User: The target is UPF0125 protein FPL11_09095 from Gammaproteobacteria: MAADHRHGPDDWIDVEVAYARPDRQWLIALRVQAGTTARAAVEQSGLLDDIPELDIDAAGVGIFAEPVSAETPLAPGDRVEVYRPLQIDPKAQRRHRARAQRQAQKR

The starting antibody Fv, with its heavy chain (HC) and light chain (LC) each numbered sequentially, is: VH: QVQLVQSGAEVKKPGASVKVSCKASGYTFTEGAIHWVRQAPGQGLEWMGRIYEIGGGAKYAPRLQDRVTMTRDTSTSTVYMELSSLRSEDTAVYYCARHLFSGLAYWGQGTTVTVSS VL: DVVMTQSPLSLPVTLGQPASISCKSSQSLVLLNVFIFLNWFQQRPGQSPRRLIYWLSKRDSGVPDRFSGSGSGTDFTLKISRVEAEDVGVYYCMQSLQALLTFGQGTRLEIK

Predicted complex (target, then binder):
């Protein structure tokens, strides 16, 4: 019992939030409570103060270059990457599926 | 300041296992992730895997995943790396390192593991 | 796996002269069209590796400004503007775009 500490509201983890437009980049280091989701980390980063029009649901997010749900709880060291809406939305998925189809058709 | 202090050198026979410890201090232990990297004599660095200090989730290098296990003990702020079925090519210095800014910011002093018959 | 390839593997340099180490990745390390997660480490003889550079070009705490990192897509360079005796050691690049980290083979810097 006393030897095995579970995480709690006072536990903090180091994470990063990355976002880019052609003319400006944000790479923000922050500390968040354990259990914080990717969405919540983006909100806590201050990114939306600079870009109030950014819609996280439309944009989508990734961790270490892999798409994930915005509701994914973060782990220490995670790099949350916010896509631009056109890159993550069905267009990004269509690109991935099209690439996979081209590979299969090369048989 | 952040320090990672590793257990002492080990001499093992082929087929045995080794468990190396890495004690963290200078930060709240649950805040980080610890990676393990090894270096065979005269060779380069090889990433072995990483473990989250909170929760204990681990990811291993594919070449080692069937032989490596990483664990942690939050009460002592310590992570462990265990490598089983040792071979002579596992002779190396084993390092722990703390993740920060998408990299390995702080390194332990290294633990020499020698596997010889 | 992302393969990281360094050149040269051995680099003899005269004290006070510049040095340049190349690192190439088997695939682009660019995230979001702008970020590059490329790291450089120094390992002095008998010591643990020490991070010099992260996020392509950001010097870590306490790293002298004679060290600089640069690059694009798949081609990266570590430069030392004036080599000092304490710079002897092996230098490694590492990608951290992915959770699975990979290193270059190392470049041994020696004083002629």
């Amino acid at each position: 019992m006393a030897a095995d500490h579970r995480h709690g509201p006072d536990d903090w983890i180091d994470v990063e939030v990355a976002y880019a437009r052609p003319d400006r980049q944000w790479l923000i280091a922050l500390r968040v409570q354990a259990g914080t989701t990717a969405r919540a980390a983006v909100e806590q980063s201050g990114l939306l103060d600079d870009i109030p029009e950014l819609d996280i649901d439309a944009a989508g997010v990734g961790i270490f270059a892999e798409p994930v749900s915005a509701e994914t709880p973060l782990a220490p060291g995670d790099r949350v990457e916010v896509y631009r809406p056109l890159q993550i939305d069905p267009k990004a998925q269509r690109r991935h599926r099209a690439r996979a189809q081209r590979q299969a058709q090369k048989r | 300041q952040v320090q990672l202090v590793q257990s002492g050198a080990e001499v093992k026979k082929p087929g045995a296992s080794v468990k190396v410890s890495c004690k963290a201090s200078g930060y709240t232990f649950t805040e980080g992730a610890i990676h393990w990297v090894r270096q065979a004599p005269g060779q380069g660095l090889e990433w072995m895997g990483r473990i989250y200090e909170i929760g204990g989730g681990a990811k291993y290098a594919p070449r080692l995943q069937d032989r490596v296990t990483m664990t942690r003990d939050t009460s002592t702020s310590t992570v462990y790396m265990e490598l089983s079925s040792l071979r002579s090519e596992d002779t190396a210095v084993y390092y722990c390192a703390r993740h920060l800014f998408s990299g390995l910011a702080y390194w332990g002093q290294g633990t020499t593991v020698t596997v010889s018959s | 796996d992302v393969v990281m390839t360094q050149s040269p593997l051995s680099l003899p340099v005269t004290l006070g002269q510049p040095a340049s180490i190349s690192c190439k990745s088997s695939q682009s390390l660019v995230l979001l069209n702008v970020f590059i997660f490329l790291n450089w480490f120094q390992q002095r003889p008998g010591q643990s590796p020490r991070r010099l550079i992260y996020w392509l070009s950001k010097r870590d705490s306490g790293v002298p400004d004679r060290f600089s990192g640069s690059g694009s897509g798949t081609d990266f360079t570590l430069k030392i503007s004036r080599v000092e005796a304490e710079d002897v050691g092996v230098y490694y690049c590492m990608q951290s775009l992915q959770a699975l980290l990979t290193f270059g083979q190392g470049t041994r810097l020696e004083i002629k």

Expert: All the structures and binding outcomes discussed here are computed predictions, not measurements.

User: What does HC T30W/LC A99M do in the first trial?

Expert: Predicted affinity is lower than for the starting design. HC Thr30 only grazes target Asp11, Trp12, Ile13 and Pro76, while LC Ala99 rests against target Phe64. The variant has no reliably placed binding mode. Either larger side chain might crowd its site, but their effects cannot be separated.

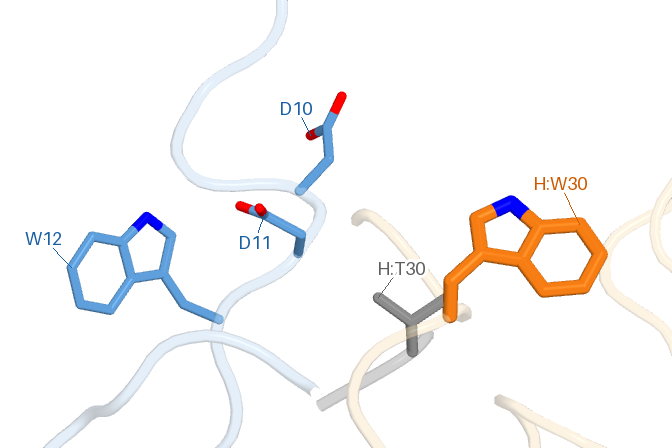
HC T30W near target Asp10, Asp11 and Trp12, with the old side chain in gray, the new one in orange and target residues in blue. These views use one predicted model apiece and draw its polar contacts as dashes; some don't hold up in repeat predictions, and the text doesn't count them.

User: What about LC V34Y?

Expert: This variant is predicted to bind more tightly and becomes the running best. In CDR-L1, Val34 contacts only target Gln25, whereas tyrosine also reaches Ala20, Arg21 and Pro22. The ring's broader coverage may explain the gain, which comes despite a lost backbone hydrogen bond between HC Glu31 and target Asp14.

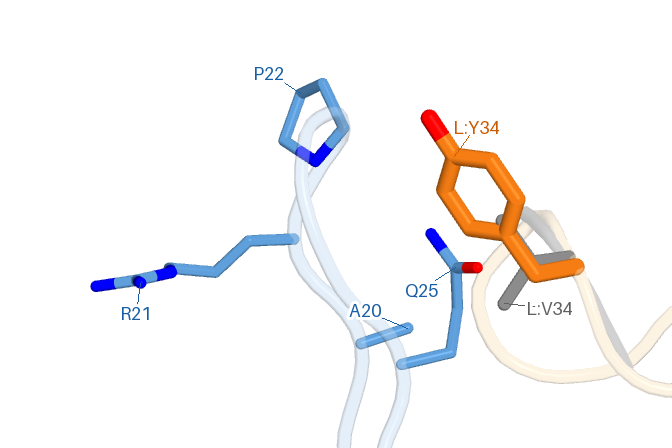
LC V34Y beside target Ala20, Arg21, Pro22 and Gln25.

User: How does HC L100N/LC Y34R compare with that?

Expert: Its predicted affinity is far lower. HC Leu100 lies against target Asp14, and LC Tyr34 covers the patch just described. Both mutations trade a packing surface for a more polar group, and the arginine might also be repelled by target Arg21. With no dependable pose, these remain guesses.

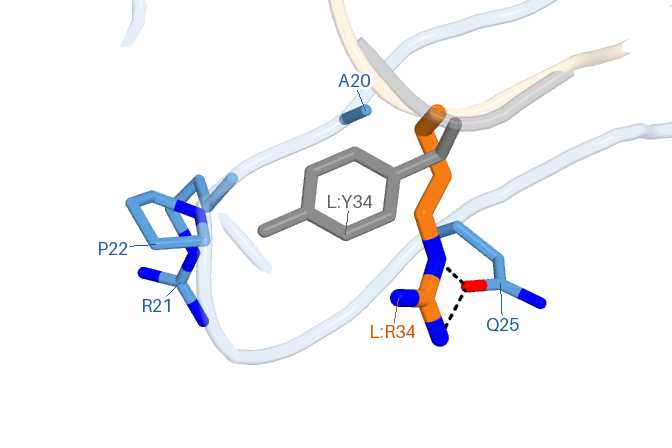
LC Y34R with target Ala20, Arg21, Pro22 and Gln25.

User: And HC R98E/LC F37W?

Expert: The pair is predicted to bind much more weakly. HC Arg98 sits near target Asp14, forming a salt bridge in the starting design but only a light contact in the running best. Glutamate would bring like charges together there. LC Phe37 fits against target Leu27 and Arg79, where tryptophan may be too bulky. The variant's pose is uncertain, and either mutation could be responsible.

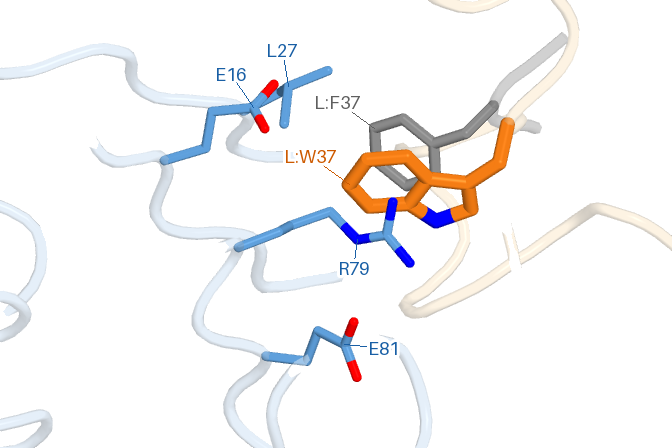
LC F37W laid onto the earlier design's pose, with target Glu16, Leu27, Arg79 and Glu81.

User: What happens with LC L32Y/W55L?

Expert: Predicted affinity is much lower. LC Leu32 nestles against target Ala18, Tyr19 and Tyr83. LC Trp55 contacts target Leu27 and Glu16 and hydrogen-bonds to the latter. A leucine side chain cannot supply that bond, and tyrosine may not fit at LC 32, but there is no trustworthy pose to check either idea against.

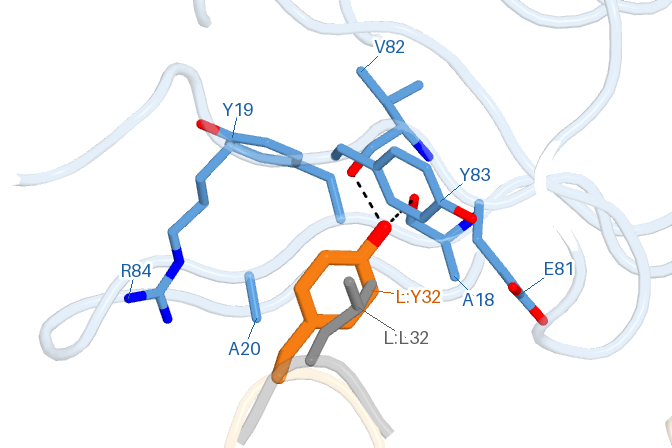
LC L32Y among target Ala18, Tyr19, Ala20, Glu81, Val82, Tyr83 and Arg84.

User: How does HC E31I/LC F35V fare?

Expert: It is predicted to bind far more weakly. HC Glu31 touches target Trp12 and forms a salt bridge with target Arg31. LC Phe35 spans two target strands, across Ala18 to Ala20 and Gln25 to Leu27. The variant cannot be placed reliably, though isoleucine cannot keep the salt bridge and valine would probably cover much less of those strands.

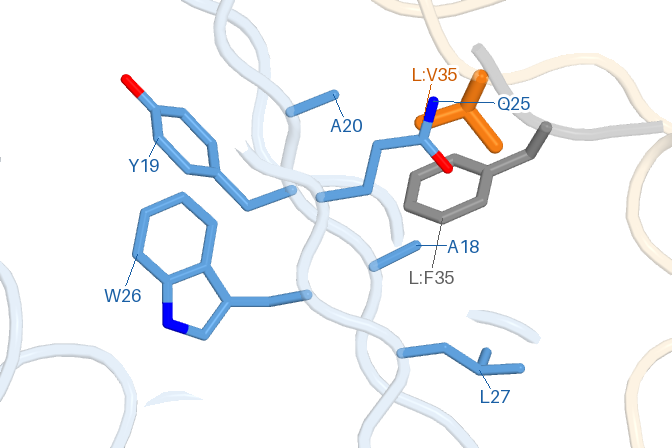
LC F35V with target Ala18, Tyr19, Ala20, Gln25, Trp26 and Leu27.

User: What does HC F101L do?

Expert: Predicted affinity is about the same, so the running best keeps phenylalanine. HC Phe101 in CDR-H3 leans on target Ala29, while leucine merely brushes target Glu16. The ring's contact apparently contributes little.

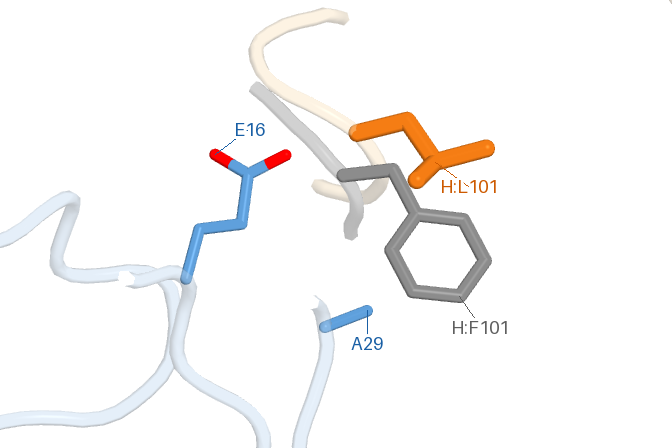
HC F101L near target Glu16 and Ala29.

User: And LC F35Y?

Expert: Predicted affinity is far lower. Tyrosine adds just a hydroxyl to the ring that lies across the two target strands, yet the variant has no well-defined pose. A plausible inference is that this site is snug, with no room or hydrogen-bond partner for the extra polar group.

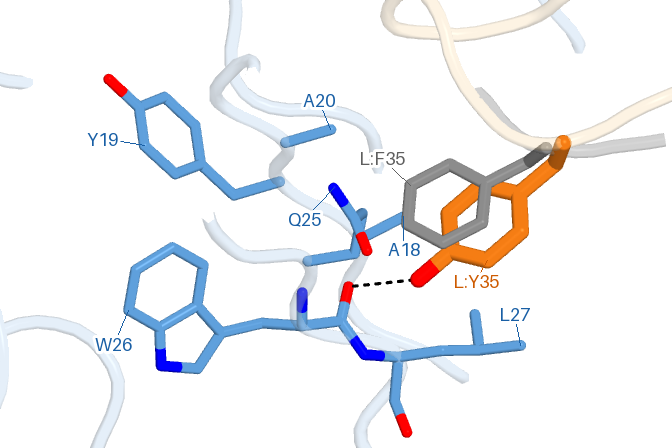
LC F35Y with target Ala18, Tyr19, Ala20, Gln25, Trp26 and Leu27.

User: What comes of HC Y52W?

Expert: The variant is predicted to bind more weakly. In CDR-H2, tryptophan keeps tyrosine's contacts with target Ala75 and Pro76 and adds a hydrogen bond to the Pro76 backbone. Elsewhere, however, HC Leu100 loses its packing against target Asp14, as does LC Phe35 against target Ala20. The larger ring may shift the interface at a cost that outweighs its new bond.

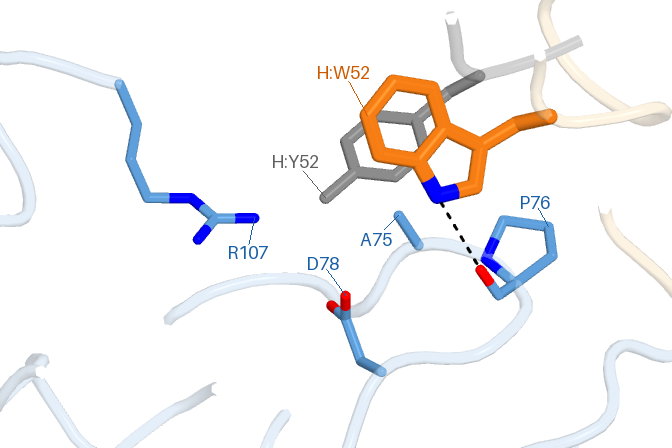
HC Y52W beside target Ala75, Pro76, Asp78 and Arg107.

User: What about HC Y52D/LC L97V?

Expert: Predicted affinity is higher, and both mutations join the running best. HC Asp52 keeps contact with target Pro76 but gives up Ala75. LC Val97 loses leucine's contact with target Ala65 while its backbone still hydrogen-bonds to target Arg79. Meanwhile, HC Arg50 gains a hydrogen bond to the target Pro76 backbone, and LC Leu32 reaches target Glu81. The smaller side chains may let their neighbors settle closer, though neither mutation can be credited alone.

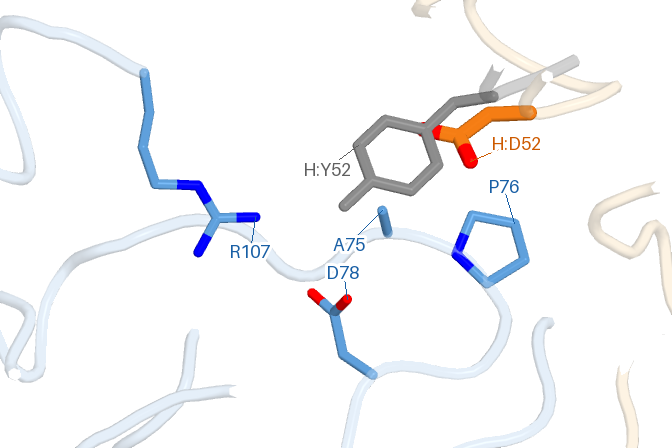
HC Y52D beside target Ala75, Pro76, Asp78 and Arg107.

User: How does HC E31S do on that background?

Expert: It is predicted to bind more tightly and is carried forward. By this stage, HC Glu31 only skims target Trp12, Ile13 and Pro76, with no salt bridge. Serine restores the backbone-to-backbone hydrogen bond with target Asp14. A small, neutral residue probably approaches that acidic position more easily than glutamate can.

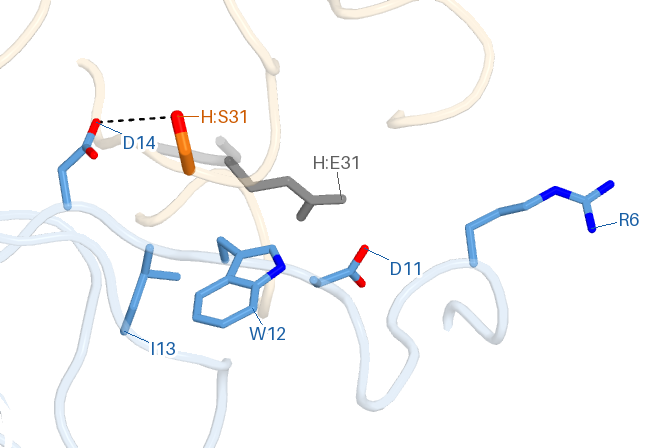
HC E31S with target Arg6, Asp11, Trp12, Ile13 and Asp14.

User: What is the result of HC F101L/LC Y34V?

Expert: Predicted affinity is lower. HC Leu101 has only glancing contact with target Glu16 and Ala29, in place of phenylalanine's packing against Ala29, and HC Ala33 gains contact with target Pro76. LC 34 touches target Gln25 as either residue. Since HC F101L was neutral earlier, the valine is the likelier cause.

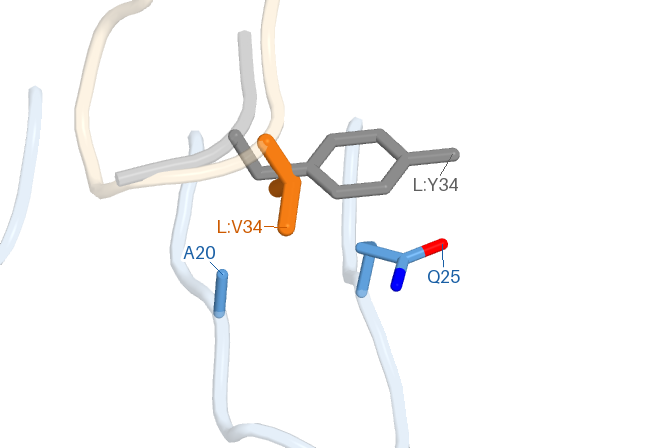
LC Y34V near target Ala20 and Gln25.

User: And LC Y34V by itself?

Expert: This too is predicted to bind more weakly, which supports that reading, and LC Tyr34 stays. On this background, both tyrosine and valine lie against target Gln25 alone, so the contacts do not explain the difference.

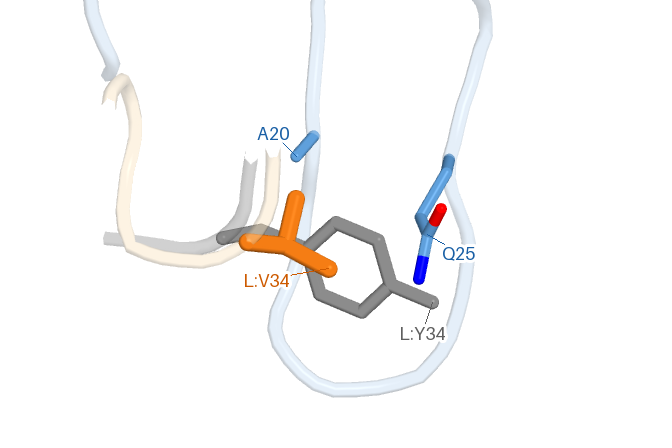
The single mutation LC Y34V, with target Ala20 and Gln25.

User: What does HC R50L do?

Expert: Predicted affinity is far lower. HC Arg50 hydrogen-bonds to the target Pro76 backbone, whereas leucine makes no consistent contact with the target. The backbone bond between HC Ser31 and target Asp14 also disappears, as does the packing of HC Ile54 against target Pro76, although LC Tyr34 regains target Arg21 and Pro22. The arginine may therefore help position the neighboring HC loops.

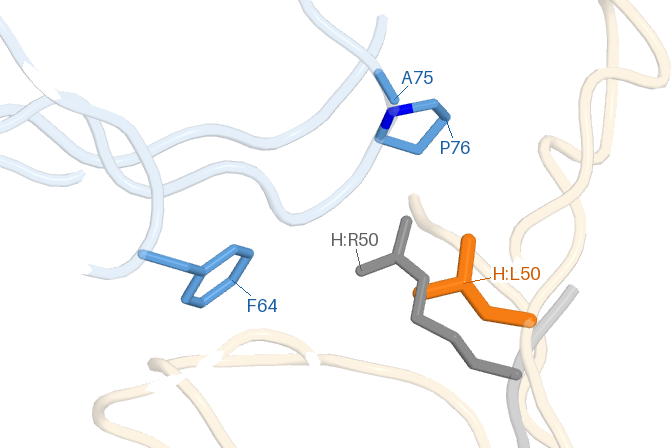
HC R50L near target Phe64, Ala75 and Pro76.

User: How about HC G32S/LC Y34V?

Expert: Predicted affinity is essentially unchanged, and the running best stands. HC 32 grazes target Pro76 as either glycine or serine, and LC 34 keeps its contact with target Gln25. Because LC Y34V alone is unfavorable, the serine seems to offset it, though the contacts do not show how.

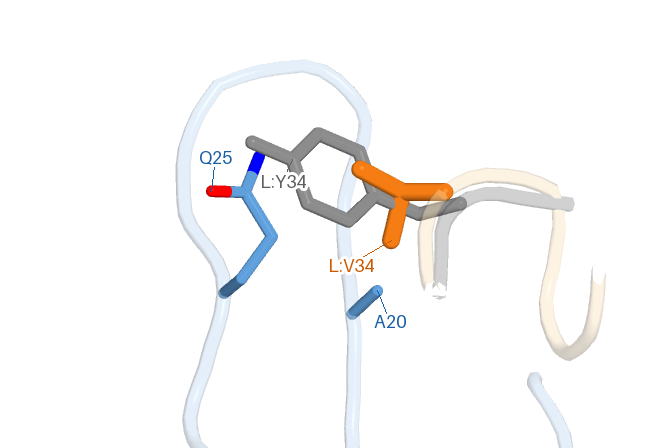
LC Y34V alongside target Ala20 and Gln25.

User: What happens with HC G32S/E53T?

Expert: The variant is predicted to bind more tightly and becomes the running best. HC Ser32 lightly touches target Asp14 as well as Pro76, and HC Thr53 brushes target Pro76, where glutamate had no stable contact. HC Leu100 regains its packing against target Asp14, and the HC Ser102 backbone gains a hydrogen bond to target Glu16.

Target Pro76 loses its packing with HC Asp52 and its hydrogen bond from HC Arg50, so that bond alone may not explain the arginine's value. The preceding trial suggests that HC Ser32 helps, but the share due to HC Thr53 is unknown.

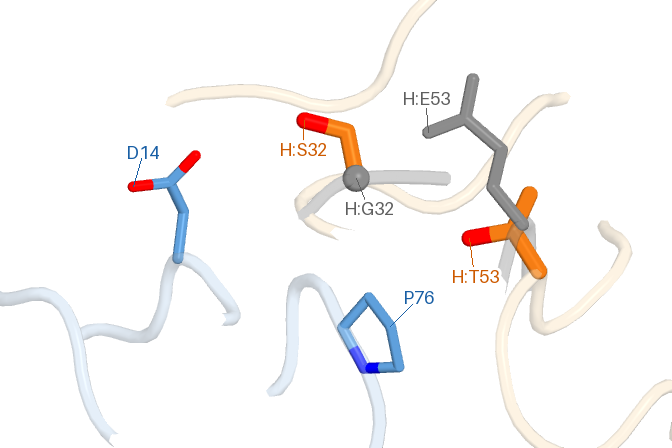
HC G32S/E53T with target Asp14 and Pro76.

User: Which design ranks best overall?

Expert: The one carrying HC E31S/G32S/Y52D/E53T and LC V34Y/L97V, which has a confidently modelled interface and far higher predicted affinity than the start. Its sequence is: VH: QVQLVQSGAEVKKPGASVKVSCKASGYTFTSSAIHWVRQAPGQGLEWMGRIDTIGGGAKYAPRLQDRVTMTRDTSTSTVYMELSSLRSEDTAVYYCARHLFSGLAYWGQGTTVTVSS VL: DVVMTQSPLSLPVTLGQPASISCKSSQSLVLLNYFIFLNWFQQRPGQSPRRLIYWLSKRDSGVPDRFSGSGSGTDFTLKISRVEAEDVGVYYCMQSVQALLTFGQGTRLEIK

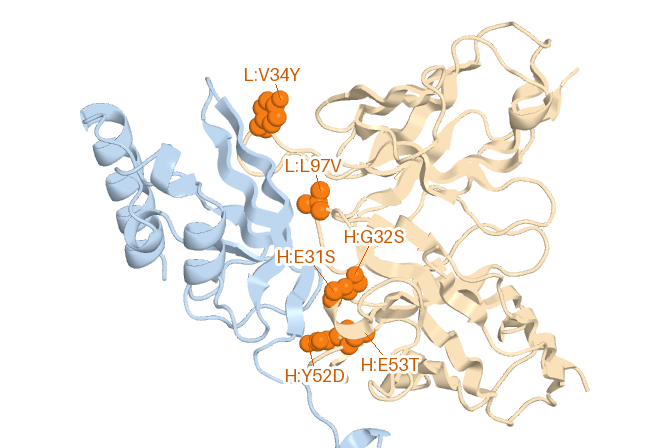
The whole final complex, with the target in pale blue, the binder in pale orange and side chains that differ from the start as orange spheres.

User: What does this target want from a binder?

Expert: The predictions favor aromatic and nonpolar LC side chains against the target's strands. The clearest cases are LC Phe35, across target Ala18 to Ala20 and Gln25 to Leu27, and tyrosine over valine at LC 34. LC Leu32, Phe37 and Trp55 extend this surface and look worth keeping, though each is changed only in a pair.

Polar contacts center on target Asp14, Glu16 and Arg79. Asp14 pairs with HC Ser31 and Arg98, Glu16 with HC Ser102 and LC Trp55, and Arg79 with HC Ser102 and the backbone of LC Ser96 and Val97. HC His99 adds contacts with target Phe64 and Gly77. The predictions also favor small, neutral serines at HC 31 and 32, arginine at HC 50 and, taken together, the smaller HC Asp52 and LC Val97. HC 101 tolerates either phenylalanine or leucine.

They argue against a hydroxyl on LC Phe35, tryptophan at HC 52, leucine at HC 50 and glutamate at HC 31. Acidic side chains near target Asp14 are probably best avoided in general.